# Design review of a minibinder against a Chitinophaga GIY-YIG protein

The target is a GIY-YIG domain-containing protein from Chitinophaga.

Target sequence: MKNNSTTHINERINWLNNHLLQALNSPTLLYNDVLTVKSDGLYIIFKEPDSSTREYLYVGQTSRKGKIRMRELASDFRSHTFNKKLLEQRFREIGMQIGVLSNKVKAEWIKSGIISEEDFRTHQRYVNSLIKTSLKFKFYEYKYTDILSLEHFATAVLHPFYND

Starting binder: SEAEREEDKREVEETLREKFARFERREAAEERRLRRGGTPEEQADNREDFRIERQTLEDFAEDMLEPFQ

This is the structural model for those sequences.
Amino acid sequence: MKNNSTTHINERINWLNNHLLQALNSPTLLYNDVLTVKSDGLYIIFKEPDSSTREYLYVGQTSRKGKIRMRELASDFRSHTFNKKLLEQRFREIGMQIGVLSNKVKAEWIKSGIISEEDFRTHQRYVNSLIKTSLKFKFYEYKYTDILSLEHFATAVLHPFYND
Amino acid sequence: SEAEREEDKREVEETLREKFARFERREAAEERRLRRGGTPEEQADNREDFRIERQTLEDFAEDMLEPFQ
Repeated sequence: MKNNSTTHINERINWLNNHLLQALNSPTLLYNDVLTVKSDGLYIIFKEPDSSTREYLYVGQTSRKGKIRMRELASDFRSHTFNKKLLEQRFREIGMQIGVLSNKVKAEWIKSGIISEEDFRTHQRYVNSLIKTSLKFKFYEYKYTDILSLEHFATAVLHPFYND
Repeated sequence: SEAEREEDKREVEETLREKFARFERREAAEERRLRRGGTPEEQADNREDFRIERQTLEDFAEDMLEPFQ
């Protein structure tokens, strides 16, 4: 009996694709709606500049503490990678030279006078407000142990701008 | 519901307590290291680094607790 090894691979890819399509067809949510979700799952962050354009920004997953993670998303650059990436982009937009933002970089900027604490806080709050008011979300309930495989698959397919 | 909101608040408060506790342990450990081998300038820089980070953590806590005010 000759095994068809590509059949297993194709079945797995089709299975992942089916779940991703279900996630993309789920209702579009705003930040406050996402906070009410109580399940583990995959989330997809995007914007729609017009009715025919969708720009995928980030793909992530939640665990049993997903409510905390979703609150952290819009609170501080240290608490969630997406927040950090948006704040890094914000600083680049205002002309600052920045690689990877960290507590050490922030402290160095403040001590050297490159930016004041109050100005840093203002930019952080700008990013938090952008997430809370201007971005759109898909949330897909998914409680199987292979959620990281689905997350990686979604990242590979959607090429979201802020995922590594 | 009111019960769910109170549980959510409690979970946020617990998370914050854990984050502050980790911060304080890290601060204490670094202060101990610098007492043994750091210059006065290094000690002052370290204190300012942790002051800035504490303020950052306090700002984070304020944002996390805002929905429950």

All structures and effects described here come from computational prediction, not measurement.

Step 1. The edit F60Y changed a residue in the binder's second helix that lay against target S75, D76 and S79. The design was predicted to bind more tightly and became the baseline. Tyrosine kept those contacts and also reached target E72, forming a hydrogen bond. Its hydroxyl probably suited this polar patch while the ring preserved the fit, although binder E11 lost its salt bridge to target K67.

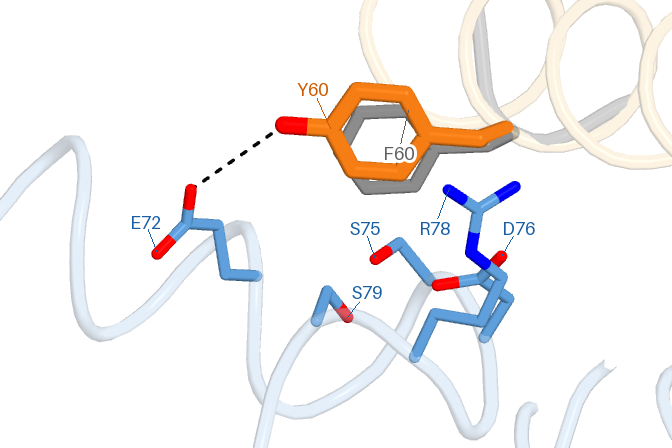
F60Y with target E72, S75, D76, R78 and S79; close-ups show the old side chain in gray, the new one in orange and target residues in blue. Only one of the repeated predictions is pictured each time, with dashes for its possible hydrogen bonds; the discussion ignores those that don't recur across predictions.

Step 2. In the first helix, T15E replaced a threonine that only grazed target I68. Binding was predicted to be much weaker, and T15 stayed. The glutamate formed a salt bridge with target R64 but sat near the negative charge of target E72, and binder Y60 lost its hydrogen bond to E72. Repulsion and the lost bond likely outweighed the new pairing.

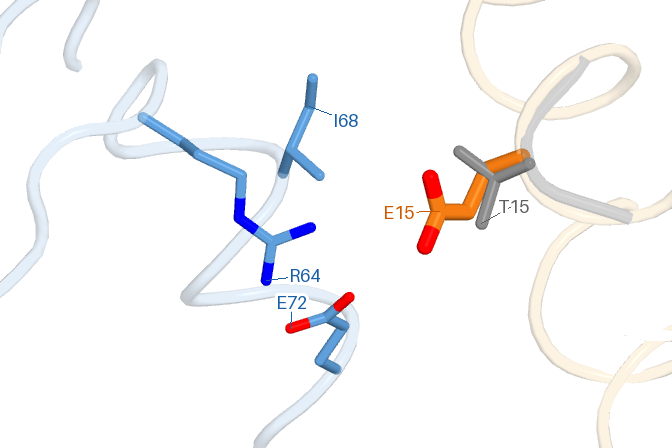
T15E with target R64, I68 and E72.

Step 3. Q43R altered a second-helix position with no consistent target contact. The edit was predicted to be tolerated, with little change, and was not kept. Arginine made no lasting contact either, so its charge presumably had little to act on.

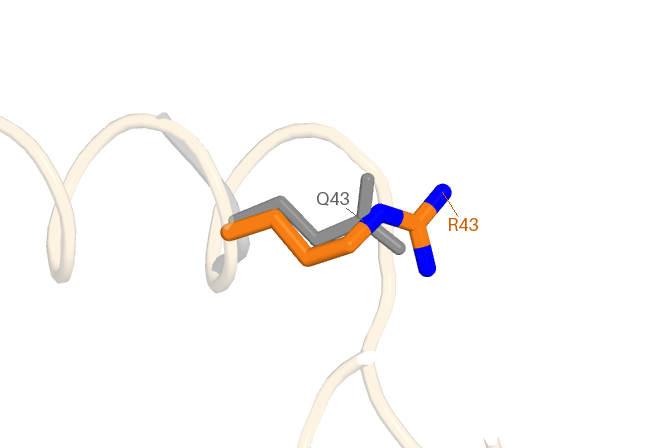
Q43R, with no target residue near enough to draw.

Step 4. D63R reversed the charge of a second-helix aspartate that rested against target S75 and hydrogen-bonded to target N128. This was predicted to be severely damaging, and D63 remained. The complex could not be modelled reliably, leaving the new contacts unknown. A long, positive side chain may be unwelcome in a region bordered by target R121 and R125.

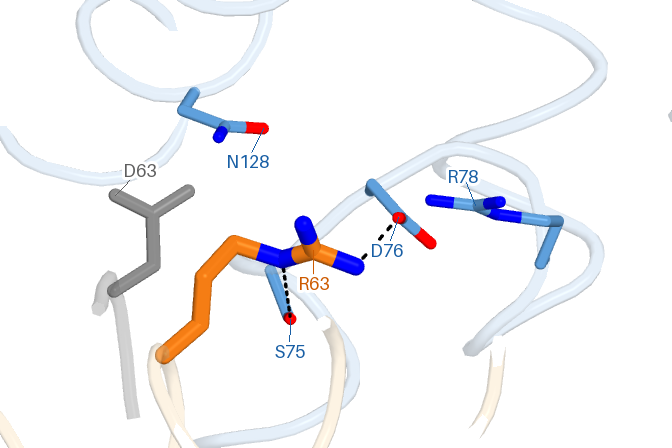
D63R with target S75, D76, R78 and N128.

Step 5. L16I swapped a first-helix leucine that had no stable contact with the target. The prediction was for tighter binding, and I16 joined Y60 in the baseline. Isoleucine also stayed clear of the target, so the contacts did not explain the gain. A change in how the binder's helices fit together is one possibility.

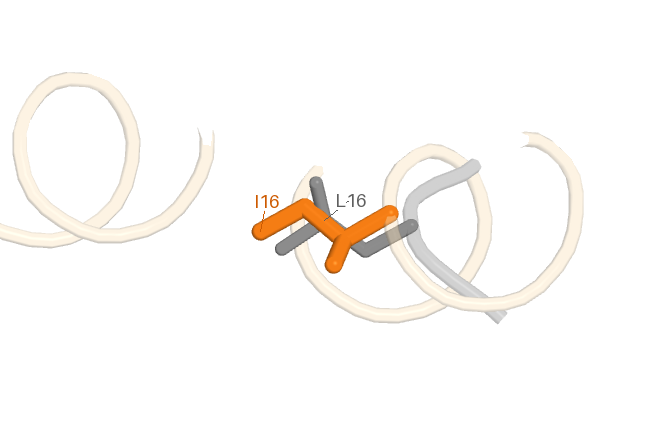
L16I, with no target residue within drawing range.

Step 6. E53L replaced a second-helix glutamate that touched target N103 and hydrogen-bonded to it. The variant was predicted to bind far more weakly and was dropped. Leucine still touched N103 but could not form the bond, suggesting that contact alone was insufficient beside this polar amide.

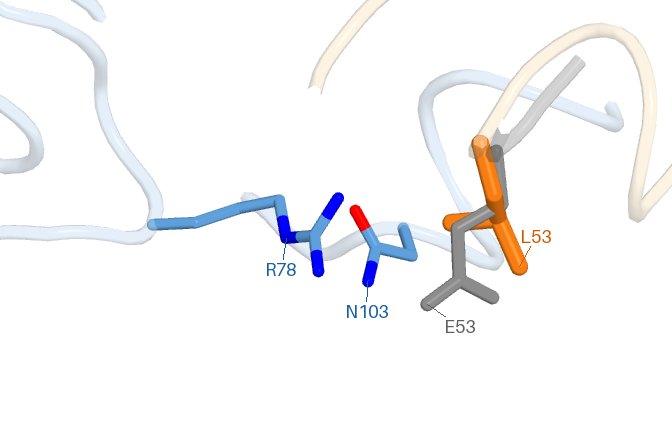
E53L with target R78 and N103.

Step 7. Y60I exchanged the tyrosine that covered target E72, S75, D76 and S79 and hydrogen-bonded to E72. A large loss of affinity was predicted, so Y60 stayed. Isoleucine reached only D76. Binder E11 gained salt bridges to target K65 and K67, but binder D8, D59 and M64 lost contacts with target R71, R121 and S75, respectively. A short, branched side chain apparently could not replace the broad aromatic ring that tyrosine and phenylalanine share.

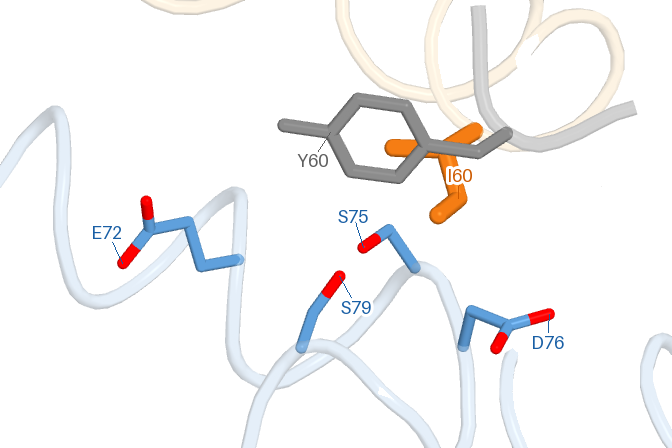
Y60I with target E72, S75, D76 and S79.

Step 8. D8N neutralized a first-helix aspartate that lay against target K67 and formed salt bridges with K67 and R71. The design was predicted to bind more weakly, and D8 was retained. Asparagine kept only a hydrogen bond to K67. Since the two side chains are similar in size, the missing charge was the likely cause.

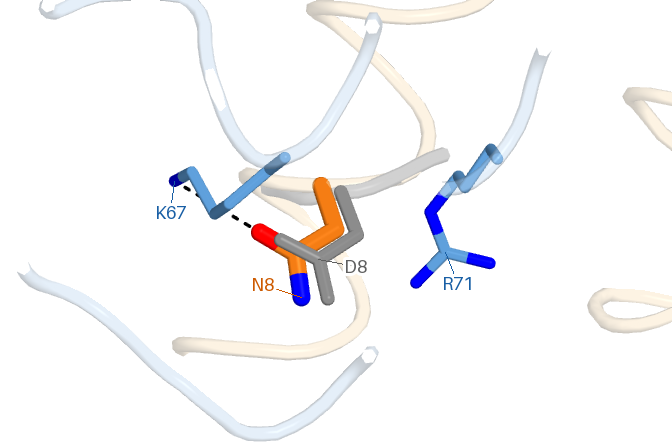
D8N with target K67 and R71.

Step 9. E53R put a positive charge in place of the glutamate hydrogen-bonded to target N103. It was predicted to be highly damaging and was discarded. Like leucine, arginine touched N103 without bonding to it. Both results suggested a need for glutamate's hydrogen-bond acceptor or its negative charge, which would suit nearby target R78.

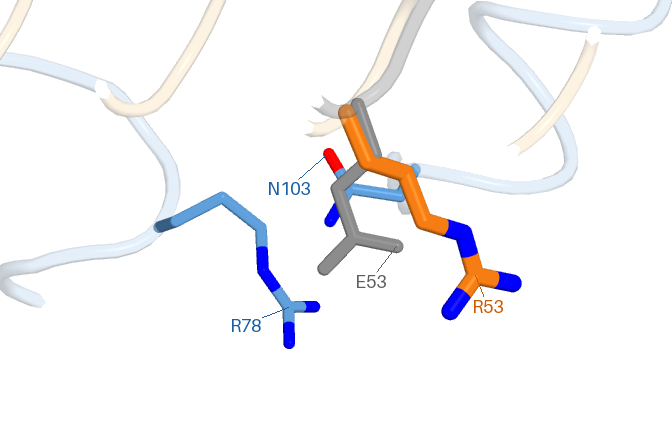
E53R with target R78 and N103.

Step 10. D59N removed the charge from a second-helix aspartate that rested against target R121 and formed a salt bridge with it. The edit was predicted to be advantageous and entered the baseline. Asparagine kept the contact without the salt bridge, while binder E62 and D63 gained salt bridges to R121 and binder E66 gained one to target R125. Thinning this crowded acidic cluster may have let the remaining charges pair more effectively.

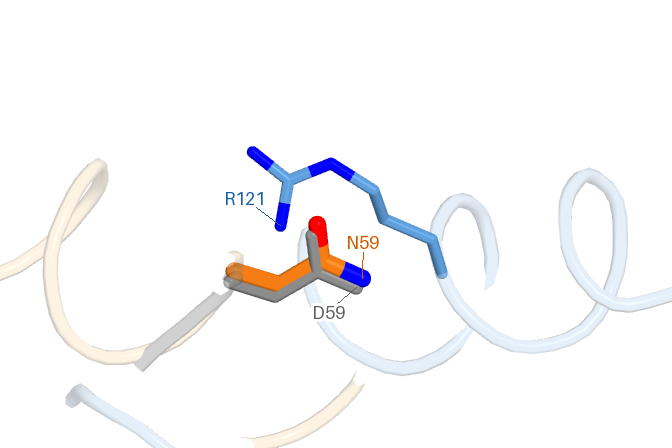
D59N with target R121.

Step 11. E62Y replaced the second-helix glutamate now paired with target R121. Weaker binding was predicted, and the baseline kept E62. Tyrosine only brushed target R121 and R125, so it probably offered little in return for the salt bridge. Binder E53 also lost its hydrogen bond to target N103, and binder R26 and E48 sat near like charges on target R78 and E117, respectively.

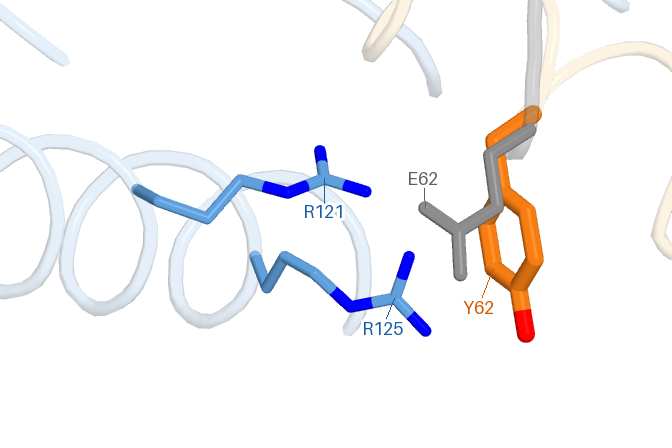
E62Y with target R121 and R125.

Step 12. D63E lengthened the aspartate that now formed salt bridges with target R121 and R125. This design was predicted to bind more weakly and was set aside. Glutamate kept those bridges, touched target S75 and hydrogen-bonded to target N128. However, binder E66 lost its bridge to R125, and binder E53 lost its bond to target N103. The extra length may have displaced other pairings, so a residue's own contacts can be a poor guide.

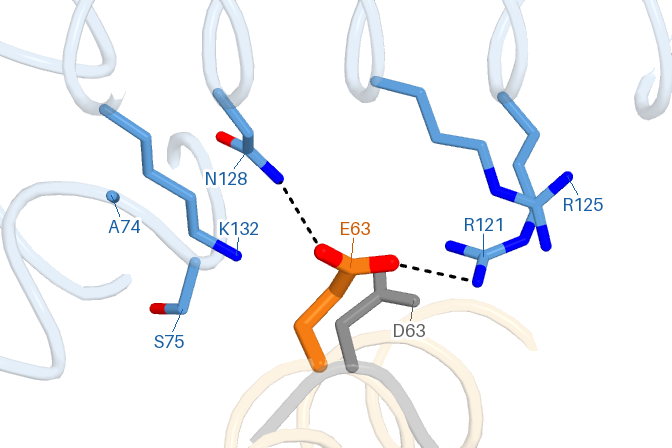
D63E with target A74, S75, R121, R125, N128 and K132.

Step 13. D45W placed a large aromatic residue where a second-helix aspartate had formed a salt bridge with target K111. Predicted binding was essentially unchanged, and the edit was not carried forward. Tryptophan lay against K111 and made a backbone hydrogen bond with it, while binder T15 gained contact with target I68. These interactions plausibly compensated for the lost bridge.

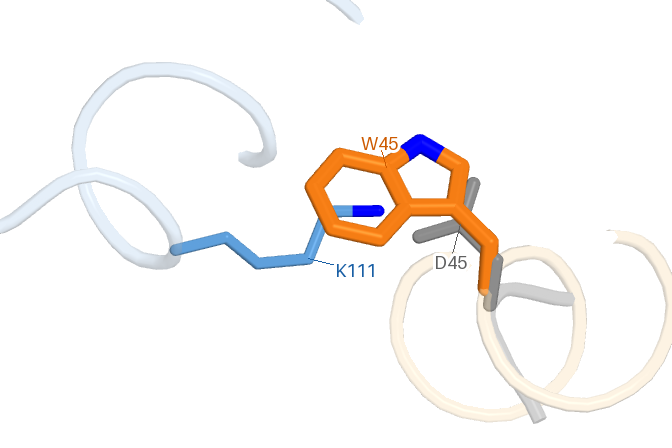
D45W with target K111.

Step 14. D63S substituted a small, neutral residue for the aspartate bridging target R121 and R125. The result was predicted to bind much more weakly, and D63 stayed. Serine touched only target S75. Despite a new hydrogen bond from binder T56 to target N103, binder K19, D45 and E53 lost their polar links to target E72, K111 and N103, respectively. Together, the arginine, glutamate and serine variants suggested that both negative charge and short reach mattered here.

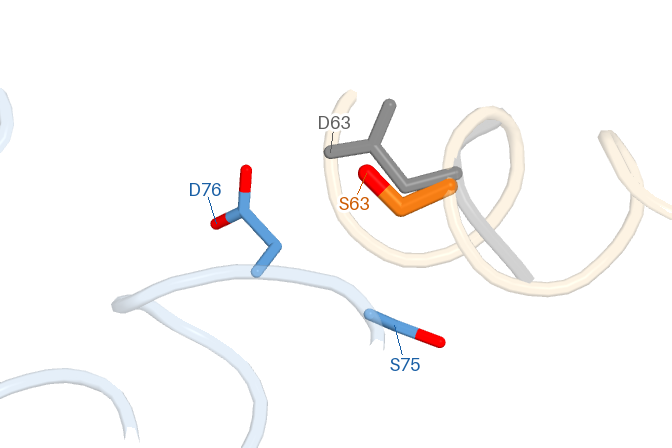
D63S with target S75 and D76, with the old binder overlaid on the new pose.

Step 15. P67A changed a proline near the end of the second helix that made only slight contact with target R71. This edit was predicted to be strongly damaging, and the proline was kept. Alanine's contact was equally slight, which did not explain the loss. Elsewhere, binder D8 lost its salt bridge to R71 and binder Y60 no longer lay against target E72. Proline's constrained backbone may have helped position the binder's end.

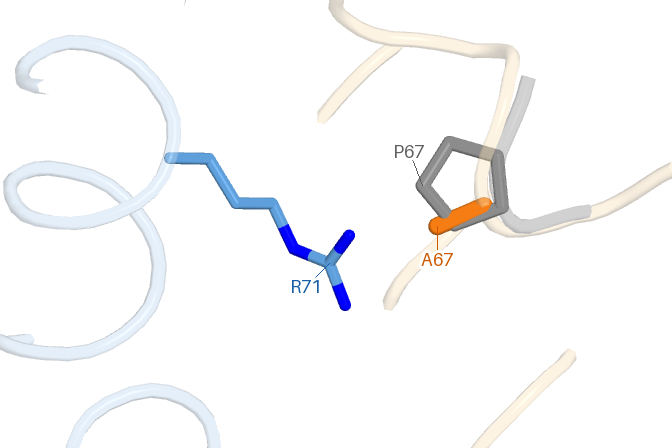
P67A with target R71.

Step 16. F68L replaced the second-helix phenylalanine lying against target R71. The variant was predicted to bind more weakly and was not adopted. Leucine still touched R71, and binder E53 gained a salt bridge to target R78. An aromatic face probably suits arginine's flat, charged end better than an aliphatic side chain does.

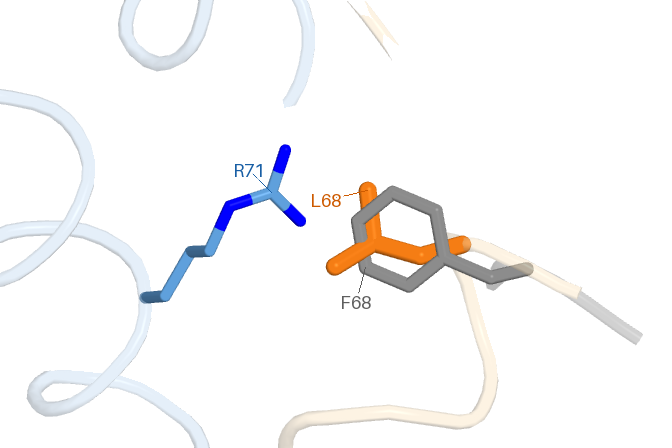
F68L with target R71.

The best design was the baseline from step 10, carrying F60Y, L16I and D59N. It was predicted to bind far more tightly than the starting binder, and its interface was modelled with confidence.

Final binder: SEAEREEDKREVEETIREKFARFERREAAEERRLRRGGTPEEQADNREDFRIERQTLENYAEDMLEPFQ

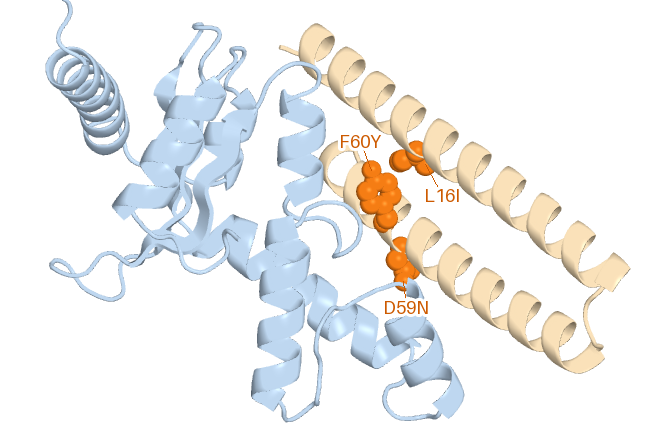
The final complex, with the target in pale blue, the binder in pale orange and side chains that differ from the start as orange spheres.

Against this target, the predictions favor aromatic contacts supported by carefully placed acids. On the binder, they favor tyrosine at 60 for target E72, S75 and D76, and phenylalanine at 68 for target R71. They also favor aspartate at 8 for target K67 and R71, glutamate at 53 for target N103, and glutamate at 62 and aspartate at 63 for the target's R121 and R125 patch, with neutral asparagine at 59. Isoleucine at 16 and proline at 67 are preferred despite little or no direct contact, while positions 43 and 45 appear more permissive.

The final model also placed binder I52 against target K106, A107 and I110, binder T56 against target R78, and binder M64 against target R71, E72 and S75, but these positions were never varied. The predictions argue against an acid at binder position 15 near target E72, aliphatic replacements for the aromatic rings, leucine or arginine at 53, neutral residues at 8 or 62, and changes of charge or length at 63.